An asparagine on one of the target's helices makes a good landmark for this site. Around it lie hydrophobic helical side chains, with an aspartate and a short loop off to one side. Our target was a bacterial Hpt domain protein, and our binder was a nanobody. Everything I say about structures and binding comes from computed predictions, with nothing measured.

Here is the target: MNFNEMAETIGLDEQDFREMAELFVSVGVADLDKLREAYANRNCQGVVMSAHSLKGASANLGFNDIYEIARRVEADARAQKLDGAGEAIGELERKLAGISAALGHH

And here is the starting nanobody: EVQLQASGGGLVQAGGSLRLSCAASRSLFRAGTMGWYRQAPGKQRELVASINLAGSTDYPDSVKGRFAISRDNAENTVYLQMNSLKPEDTAVYYCNTENLRGEQFWGQGTQVTVSS

Folding the sequences together gives this model.
Amino acid sequence: MNFNEMAETIGLDEQDFREMAELFVSVGVADLDKLREAYANRNCQGVVMSAHSLKGASANLGFNDIYEIARRVEADARAQKLDGAGEAIGELERKLAGISAALGHH
Amino acid sequence: EVQLQASGGGLVQAGGSLRLSCAASRSLFRAGTMGWYRQAPGKQRELVASINLAGSTDYPDSVKGRFAISRDNAENTVYLQMNSLKPEDTAVYYCNTENLRGEQFWGQGTQVTVSS
Repeated sequence: MNFNEMAETIGLDEQDFREMAELFVSVGVADLDKLREAYANRNCQGVVMSAHSLKGASANLGFNDIYEIARRVEADARAQKLDGAGEAIGELERKLAGISAALGHH
Repeated sequence: EVQLQASGGGLVQAGGSLRLSCAASRSLFRAGTMGWYRQAPGKQRELVASINLAGSTDYPDSVKGRFAISRDNAENTVYLQMNSLKPEDTAVYYCNTENLRGEQFWGQGTQVTVSS
């Protein structure tokens, strides 16, 4: 993961990007927890809201793989489809953990 | 003291153009998505344009093709180019930023009046 290249793409220096990425992981974990809870309760609107938040945050920093997963979960939930949400939650968890590890956390 | 400063409003005839500017502190400019909203008397505030850190834009159908948002990272400034203005576009226009936590910060508005 090349944080310097990502930072330059959005007009931040690398240190500022790393600070934003720290915030993104923190916010993303909270959104994922809400998504997981909404999914467990079969709450389509709750899934829409939490996936939408994660989609917006990922789009801001250029985490395109997280963006694409969140976008699909949101769109499916708006159509009242949750079939793939369980698998998506697992993927999102692994990707957030990967960013956290790249920031030097364990 | 003012973290977001909107300017450029005024009176213009229908069919005309205006360019709004929103100067932001560096911290607010880089916090996330910036947007322009408008509120006419007796109506709810509505989004008219947004632009995120990556440069992706969004517009409601009511202004799509007529309004364009852009950002200048060197000047910490966001612009709204408004073309083909209609009397229905008359409103106070506000700029805002929304950080990754979803917290919104608002500037003072600038009046846009479109005469028929």

I number each chain sequentially, without an antibody scheme. At the start, the binder's CDR1 formed salt bridges to target Asp16 through Arg26 and Arg30, and a hydrogen bond to our landmark, Asn60, through Thr33. CDR2 contributed Leu53, and CDR3 contributed Leu100 and Arg101. A script made each mutant from the best design so far, which I'll call the parent sequence.

We begin with G32N, at a CDR1 glycine that only grazed target Asn60. The predicted outcome was a large loss of affinity. The mutant could not be placed reliably on the target, perhaps because this position had little room for a side chain or needed glycine's backbone freedom.

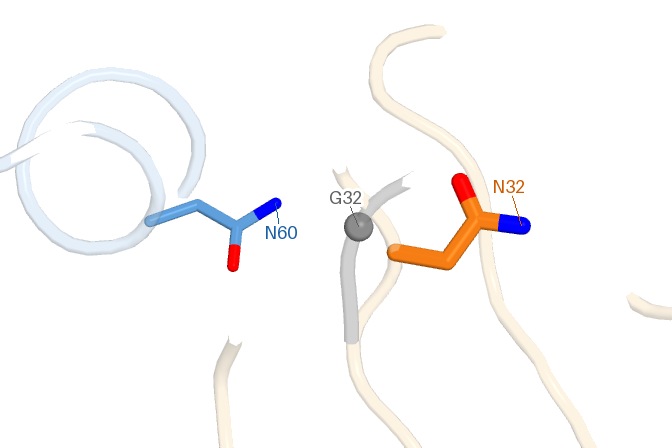
G32N beside target Asn60, with the old side chain in gray, the new one in orange and the target in blue. Only one of the repeated predictions is pictured each time, with dashes for its possible hydrogen bonds; the text goes by what most predictions agree on, which may be fewer bonds.

R101Y replaced a CDR3 arginine that rested against target Leu23. The change was predicted to hurt binding badly. Tyrosine reached both Leu23 and Val27 on the target, and contacts appeared elsewhere, but binder Thr33 lost its hydrogen bond to target Asn60. The nanobody may have shifted into a poorer fit.

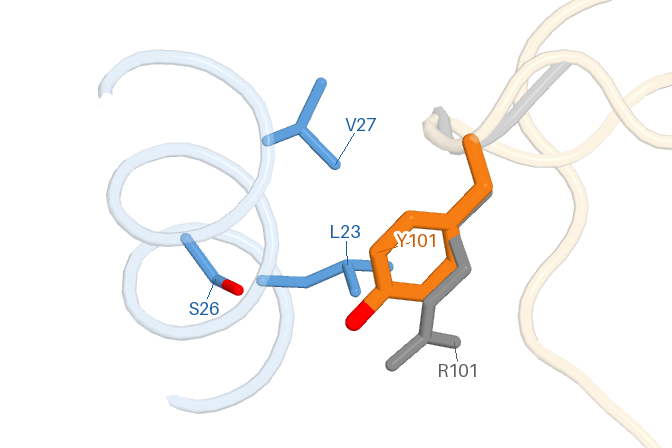
R101Y with target Leu23, Ser26 and Val27.

In CDR2, L53N changed a leucine that lay against target Ile10 and Asn60 and made a backbone hydrogen bond to the latter. The computed consequence for complex formation was a large loss. The new asparagine added a hydrogen bond to Asn60 but let go of Ile10, suggesting that a polar bond was a poor exchange for hydrophobic surface.

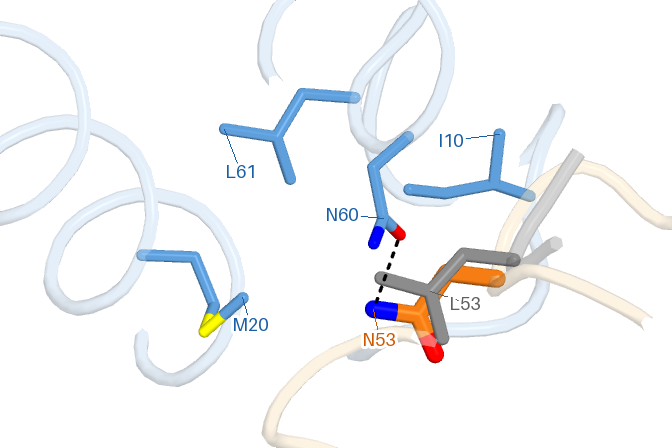
L53N with target Ile10, Met20, Asn60 and Leu61.

Next door, A54G removed the methyl of an alanine that brushed target Ile10, Ala59 and Asn60. We'd expect this variant to bind much more weakly than the parent sequence. Glycine only skimmed Asn60, and binder Leu53 lost target Ile10, although binder Asn73 gained a hydrogen bond to that residue's backbone. A more flexible loop may have held the leucine less well.

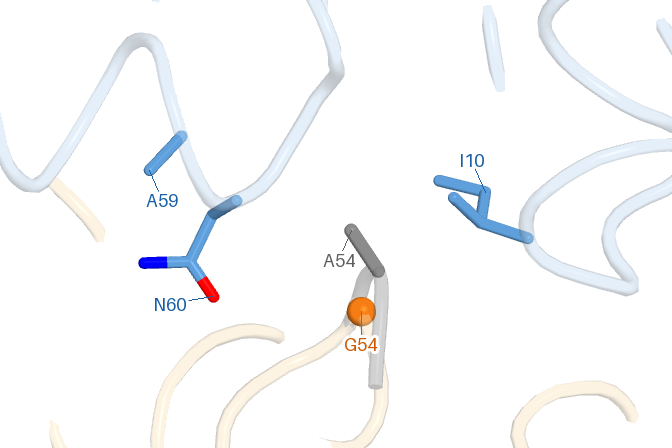
A54G with target Ile10, Ala59 and Asn60.

L53Y put an aromatic ring in place of the leucine touching target Ile10 and Asn60. The prediction was a steep drop in affinity. No dependable binding arrangement emerged, possibly because tyrosine was too bulky for the space.

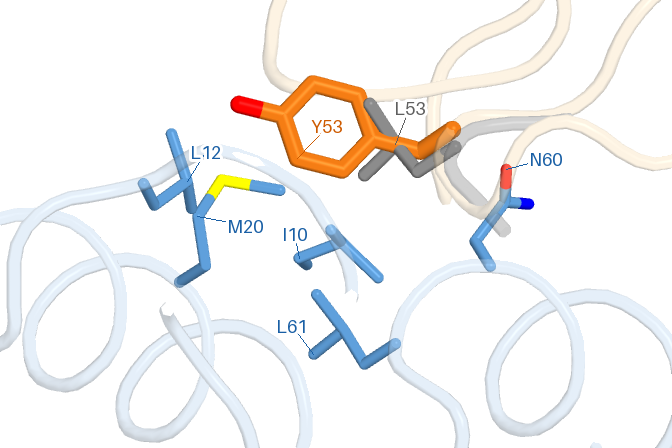
L53Y with target Ile10, Leu12, Met20, Asn60 and Leu61.

R101P exchanged the arginine on target Leu23 for proline. This change hurt predicted binding, though less than tyrosine had. Proline also touched target Leu23 and Val27, and despite gains elsewhere, binder Thr33 lost its bond to target Asn60 and binder Leu53 left target Ile10. Both replacements seemed to gain Val27 at the expense of the fit around Asn60.

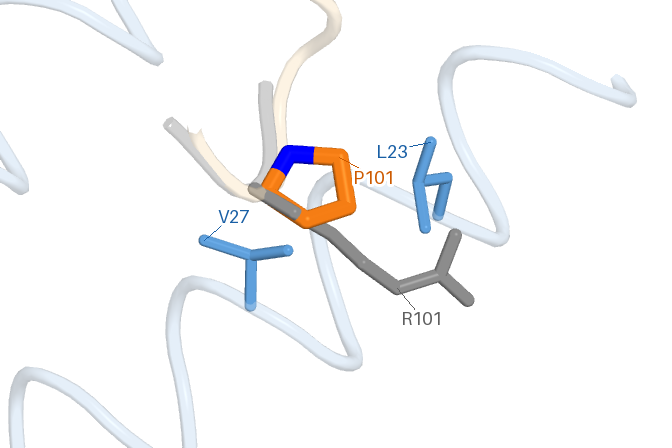
R101P with target Leu23 and Val27.

R30P and L53Q came together. Binder Arg30 had touched target Leu12 and paired with Asp16, while binder Leu53 had met target Ile10 and Asn60. Modelled complex formation suffered greatly. There was no trustworthy complex to inspect, and either the constrained CDR1 backbone or the polar glutamine could have been responsible.

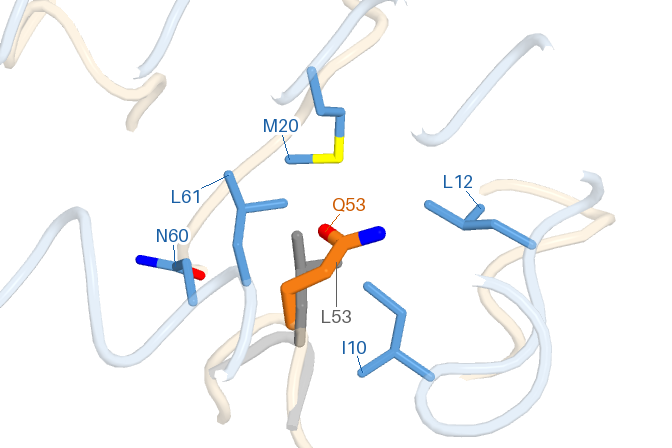
L53Q with target Ile10, Leu12, Met20, Asn60 and Leu61.

G102E added a side chain to a CDR3 glycine that had no lasting contact with the target. Here we'd expect stronger binding than the parent sequence's. The glutamate lay against target Ser53 and hydrogen-bonded to it. A carboxylate is a good partner for a hydroxyl, and it probably helped by extending the interface. This mutant became the parent sequence.

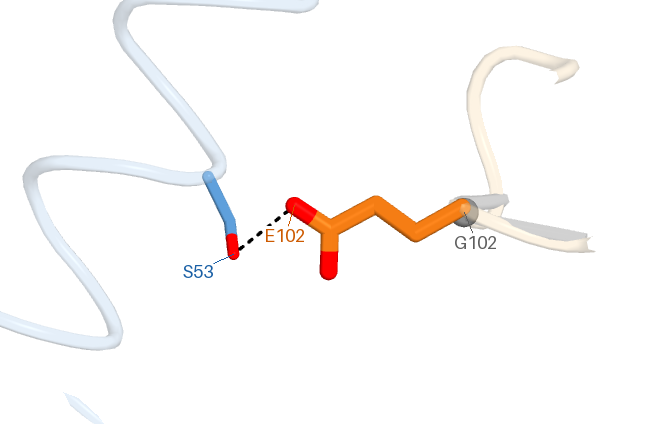
G102E with target Ser53.

R30Y replaced an arginine that, in this parent sequence, leaned on target Asp16 and formed salt bridges with Asp16 and Glu19. The predicted outcome was a gain of affinity. Tyrosine settled on the target loop at Gly11 and Leu12 and hydrogen-bonded to the Gly11 backbone, while binder Leu100 picked up target Leu61 again. Glycine leaves its backbone accessible, so a flat ring there may have been worth more than salt bridges competing with water. R30Y was carried forward with G102E.

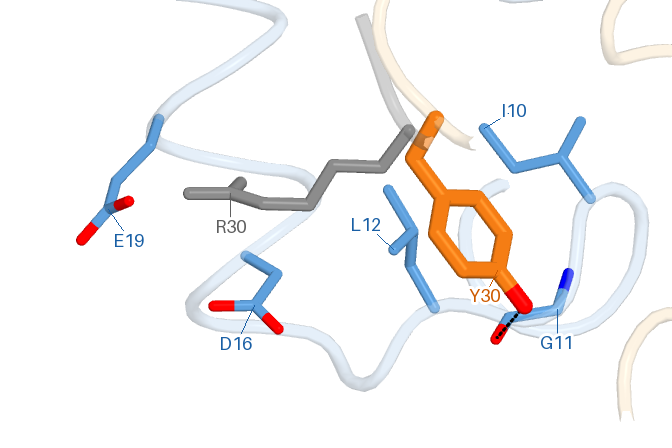
R30Y with target Ile10, Gly11, Leu12, Asp16 and Glu19.

L100Y changed the CDR3 leucine that sat among target Met20, Leu23, Phe24, Ala57, Asn60 and Leu61. The change was computed to damage binding severely. No convincing placement was found, and I suspect this mostly hydrophobic pocket could not accept a larger side chain with a polar tip.

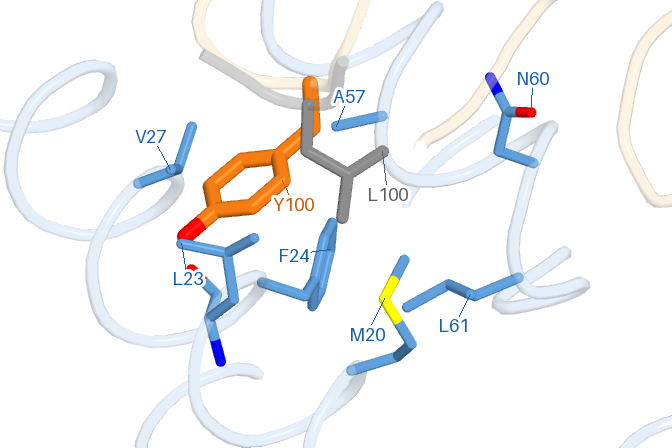
L100Y laid onto the parent sequence's pose, with target Met20, Leu23, Phe24, Val27, Ala57, Asn60 and Leu61.

Y30L swapped the tyrosine on target Gly11 and Leu12 for leucine. For complex formation, the predicted consequence was a large loss. Leucine touched target Leu12 and Asp16 but missed Gly11. Binder Asn73 gained a hydrogen bond to that glycine's backbone, while binder Leu100 lost target Leu61. Hydrophobicity alone apparently could not stand in for the ring.

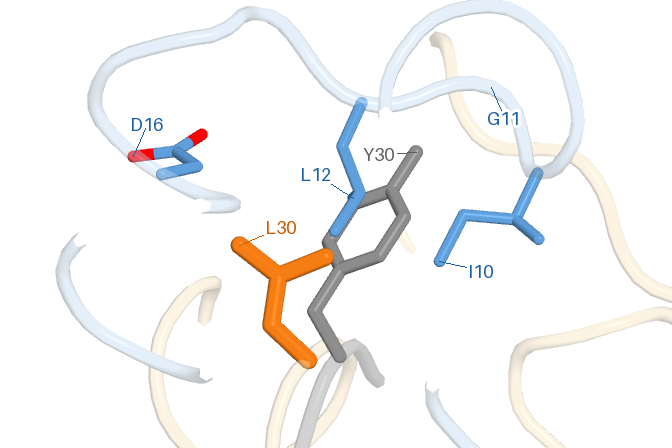
Y30L with target Ile10, Gly11, Leu12 and Asp16.

L53N then reappeared with E102G, changing both the leucine on target Ile10 and Asn60 and the glutamate on target Ser53. We'd expect far weaker binding than the parent sequence's. The Ser53 contacts vanished, and binder Leu100 lost target Leu61. This time the new asparagine kept the leucine's contacts, so merely reaching Ile10 may not be enough. Earlier comparisons had favored both leucine and glutamate, so both changes plausibly contributed.

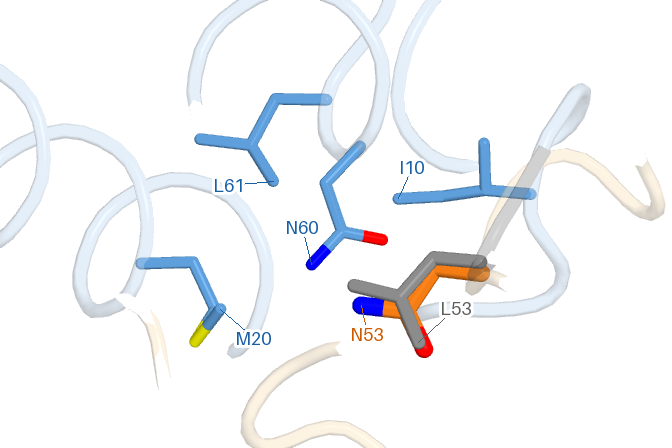
L53N from the double mutant, with target Ile10, Met20, Asn60 and Leu61.

A31V enlarged a CDR1 alanine in glancing contact with target Met20. The computed result was a large loss of affinity. Valine also only grazed Met20, but binder Tyr30 left target Gly11 and met Glu19, Met20 and Leu23, and binder Arg26 lost its salt bridge to target Asp16. The branched side chain probably rearranged CDR1.

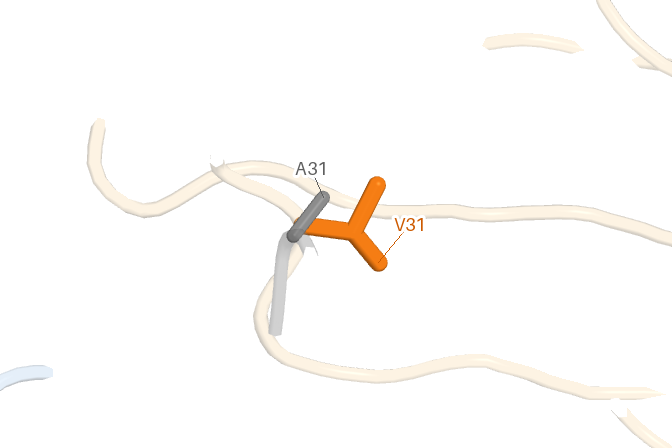
A31V, with no target residue near enough to be drawn.

Y30W and G32R together changed the tyrosine on the target's Gly11 and Leu12 and the glycine beside its Asn60. The pair was predicted to hurt binding greatly. No reliable complex emerged. Given G32N, losing the glycine was a reasonable suspect, but tryptophan was never tested alone.

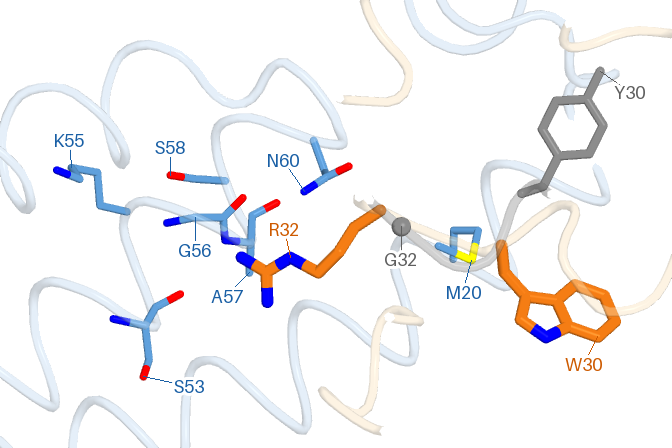
Y30W and G32R laid onto the parent sequence's pose, with target residues including Met20, Ser53, Ala57 and Asn60.

Y30R, replacing the tyrosine on the target loop, was paired with Q104E, at a CDR3 glutamine with no persistent target contact. The modelled effect on complex formation was a loss. Arginine returned to salt bridges with target Asp16 and Glu19, and the glutamate found no regular partner. That fit the earlier preference for tyrosine, though Q104E may have played a part.

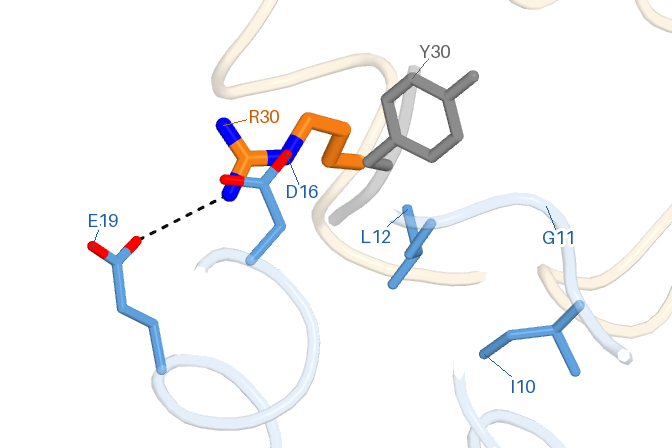
Y30R with target Ile10, Gly11, Leu12, Asp16 and Glu19.

S56I changed a CDR2 serine that had no stable hold on the target. We'd expect binding about on par with the parent sequence's. Isoleucine had no hold either, which probably explains the result, although binder Asn52 now touched target Asn60. The change was not kept.

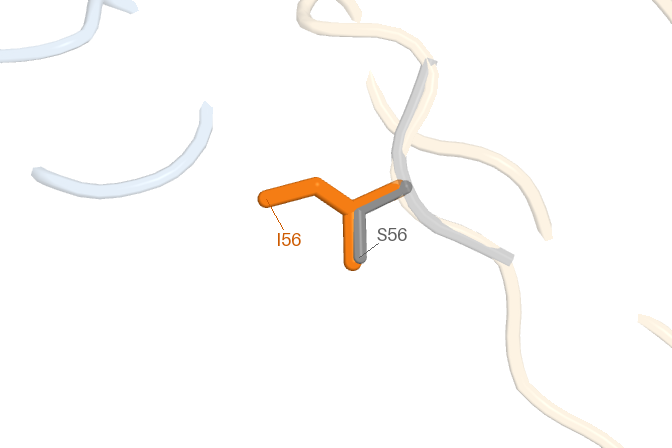
S56I, with no target residue close enough to show.

Y30F and A54P altered the tyrosine bonded to target Gly11 and the alanine that brushed target Ile10, Ala59 and Asn60. The predicted outcome was a gain of affinity. Phenylalanine stayed on Gly11 and Leu12 without the hydrogen bond, and proline made fuller contact with Ile10 and Asn60. The hydroxyl seemed dispensable, and proline may have stiffened CDR2, but neither change can be credited alone. Both were kept.

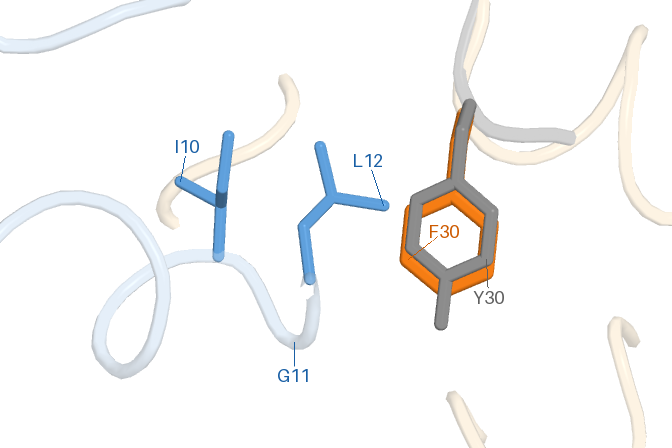
Y30F with target Ile10, Gly11 and Leu12.

That mutant was the best overall. It differed from the start by R30F, A54P and G102E, and it was predicted to bind far better, with a confidently modelled interface.

Here is its sequence: EVQLQASGGGLVQAGGSLRLSCAASRSLFFAGTMGWYRQAPGKQRELVASINLPGSTDYPDSVKGRFAISRDNAENTVYLQMNSLKPEDTAVYYCNTENLREEQFWGQGTQVTVSS

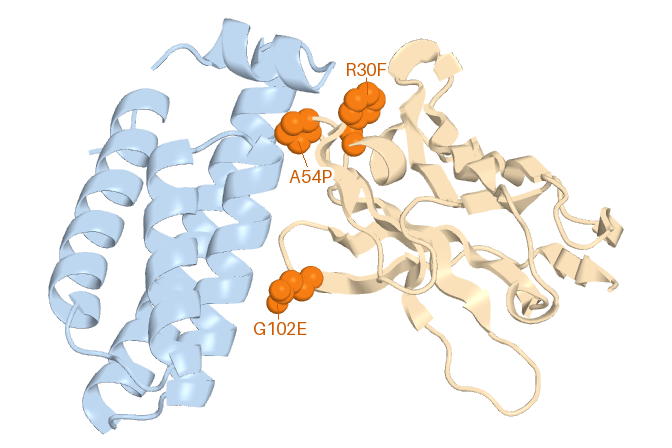
The whole final complex, with the target in pale blue, the binder in pale orange and the side chains from R30F, A54P and G102E as orange spheres.

So what does this target want from a binder? The predictions favored leucine at binder position 100, in the hydrophobic pocket, and leucine at 53 against target Ile10 and Asn60, with proline beside it at 54 in the best design. They favored phenylalanine or tyrosine at 30, over target Gly11 and Leu12, and glutamate at 102, reaching target Ser53. Around these, the best design kept binder Arg26 paired with target Asp16, binder Thr33 bonded to target Asn60, and binder Arg101 on target Leu23.

On the binder, the predictions argued against tyrosine at 53 or 100, a polar amide at 53, leucine at 30, glycine at 54, larger residues at 31 or 32, and tyrosine or proline at 101. Extra contacts generally did not pay when they came at the cost of the fit around target Asn60 or the Gly11 loop.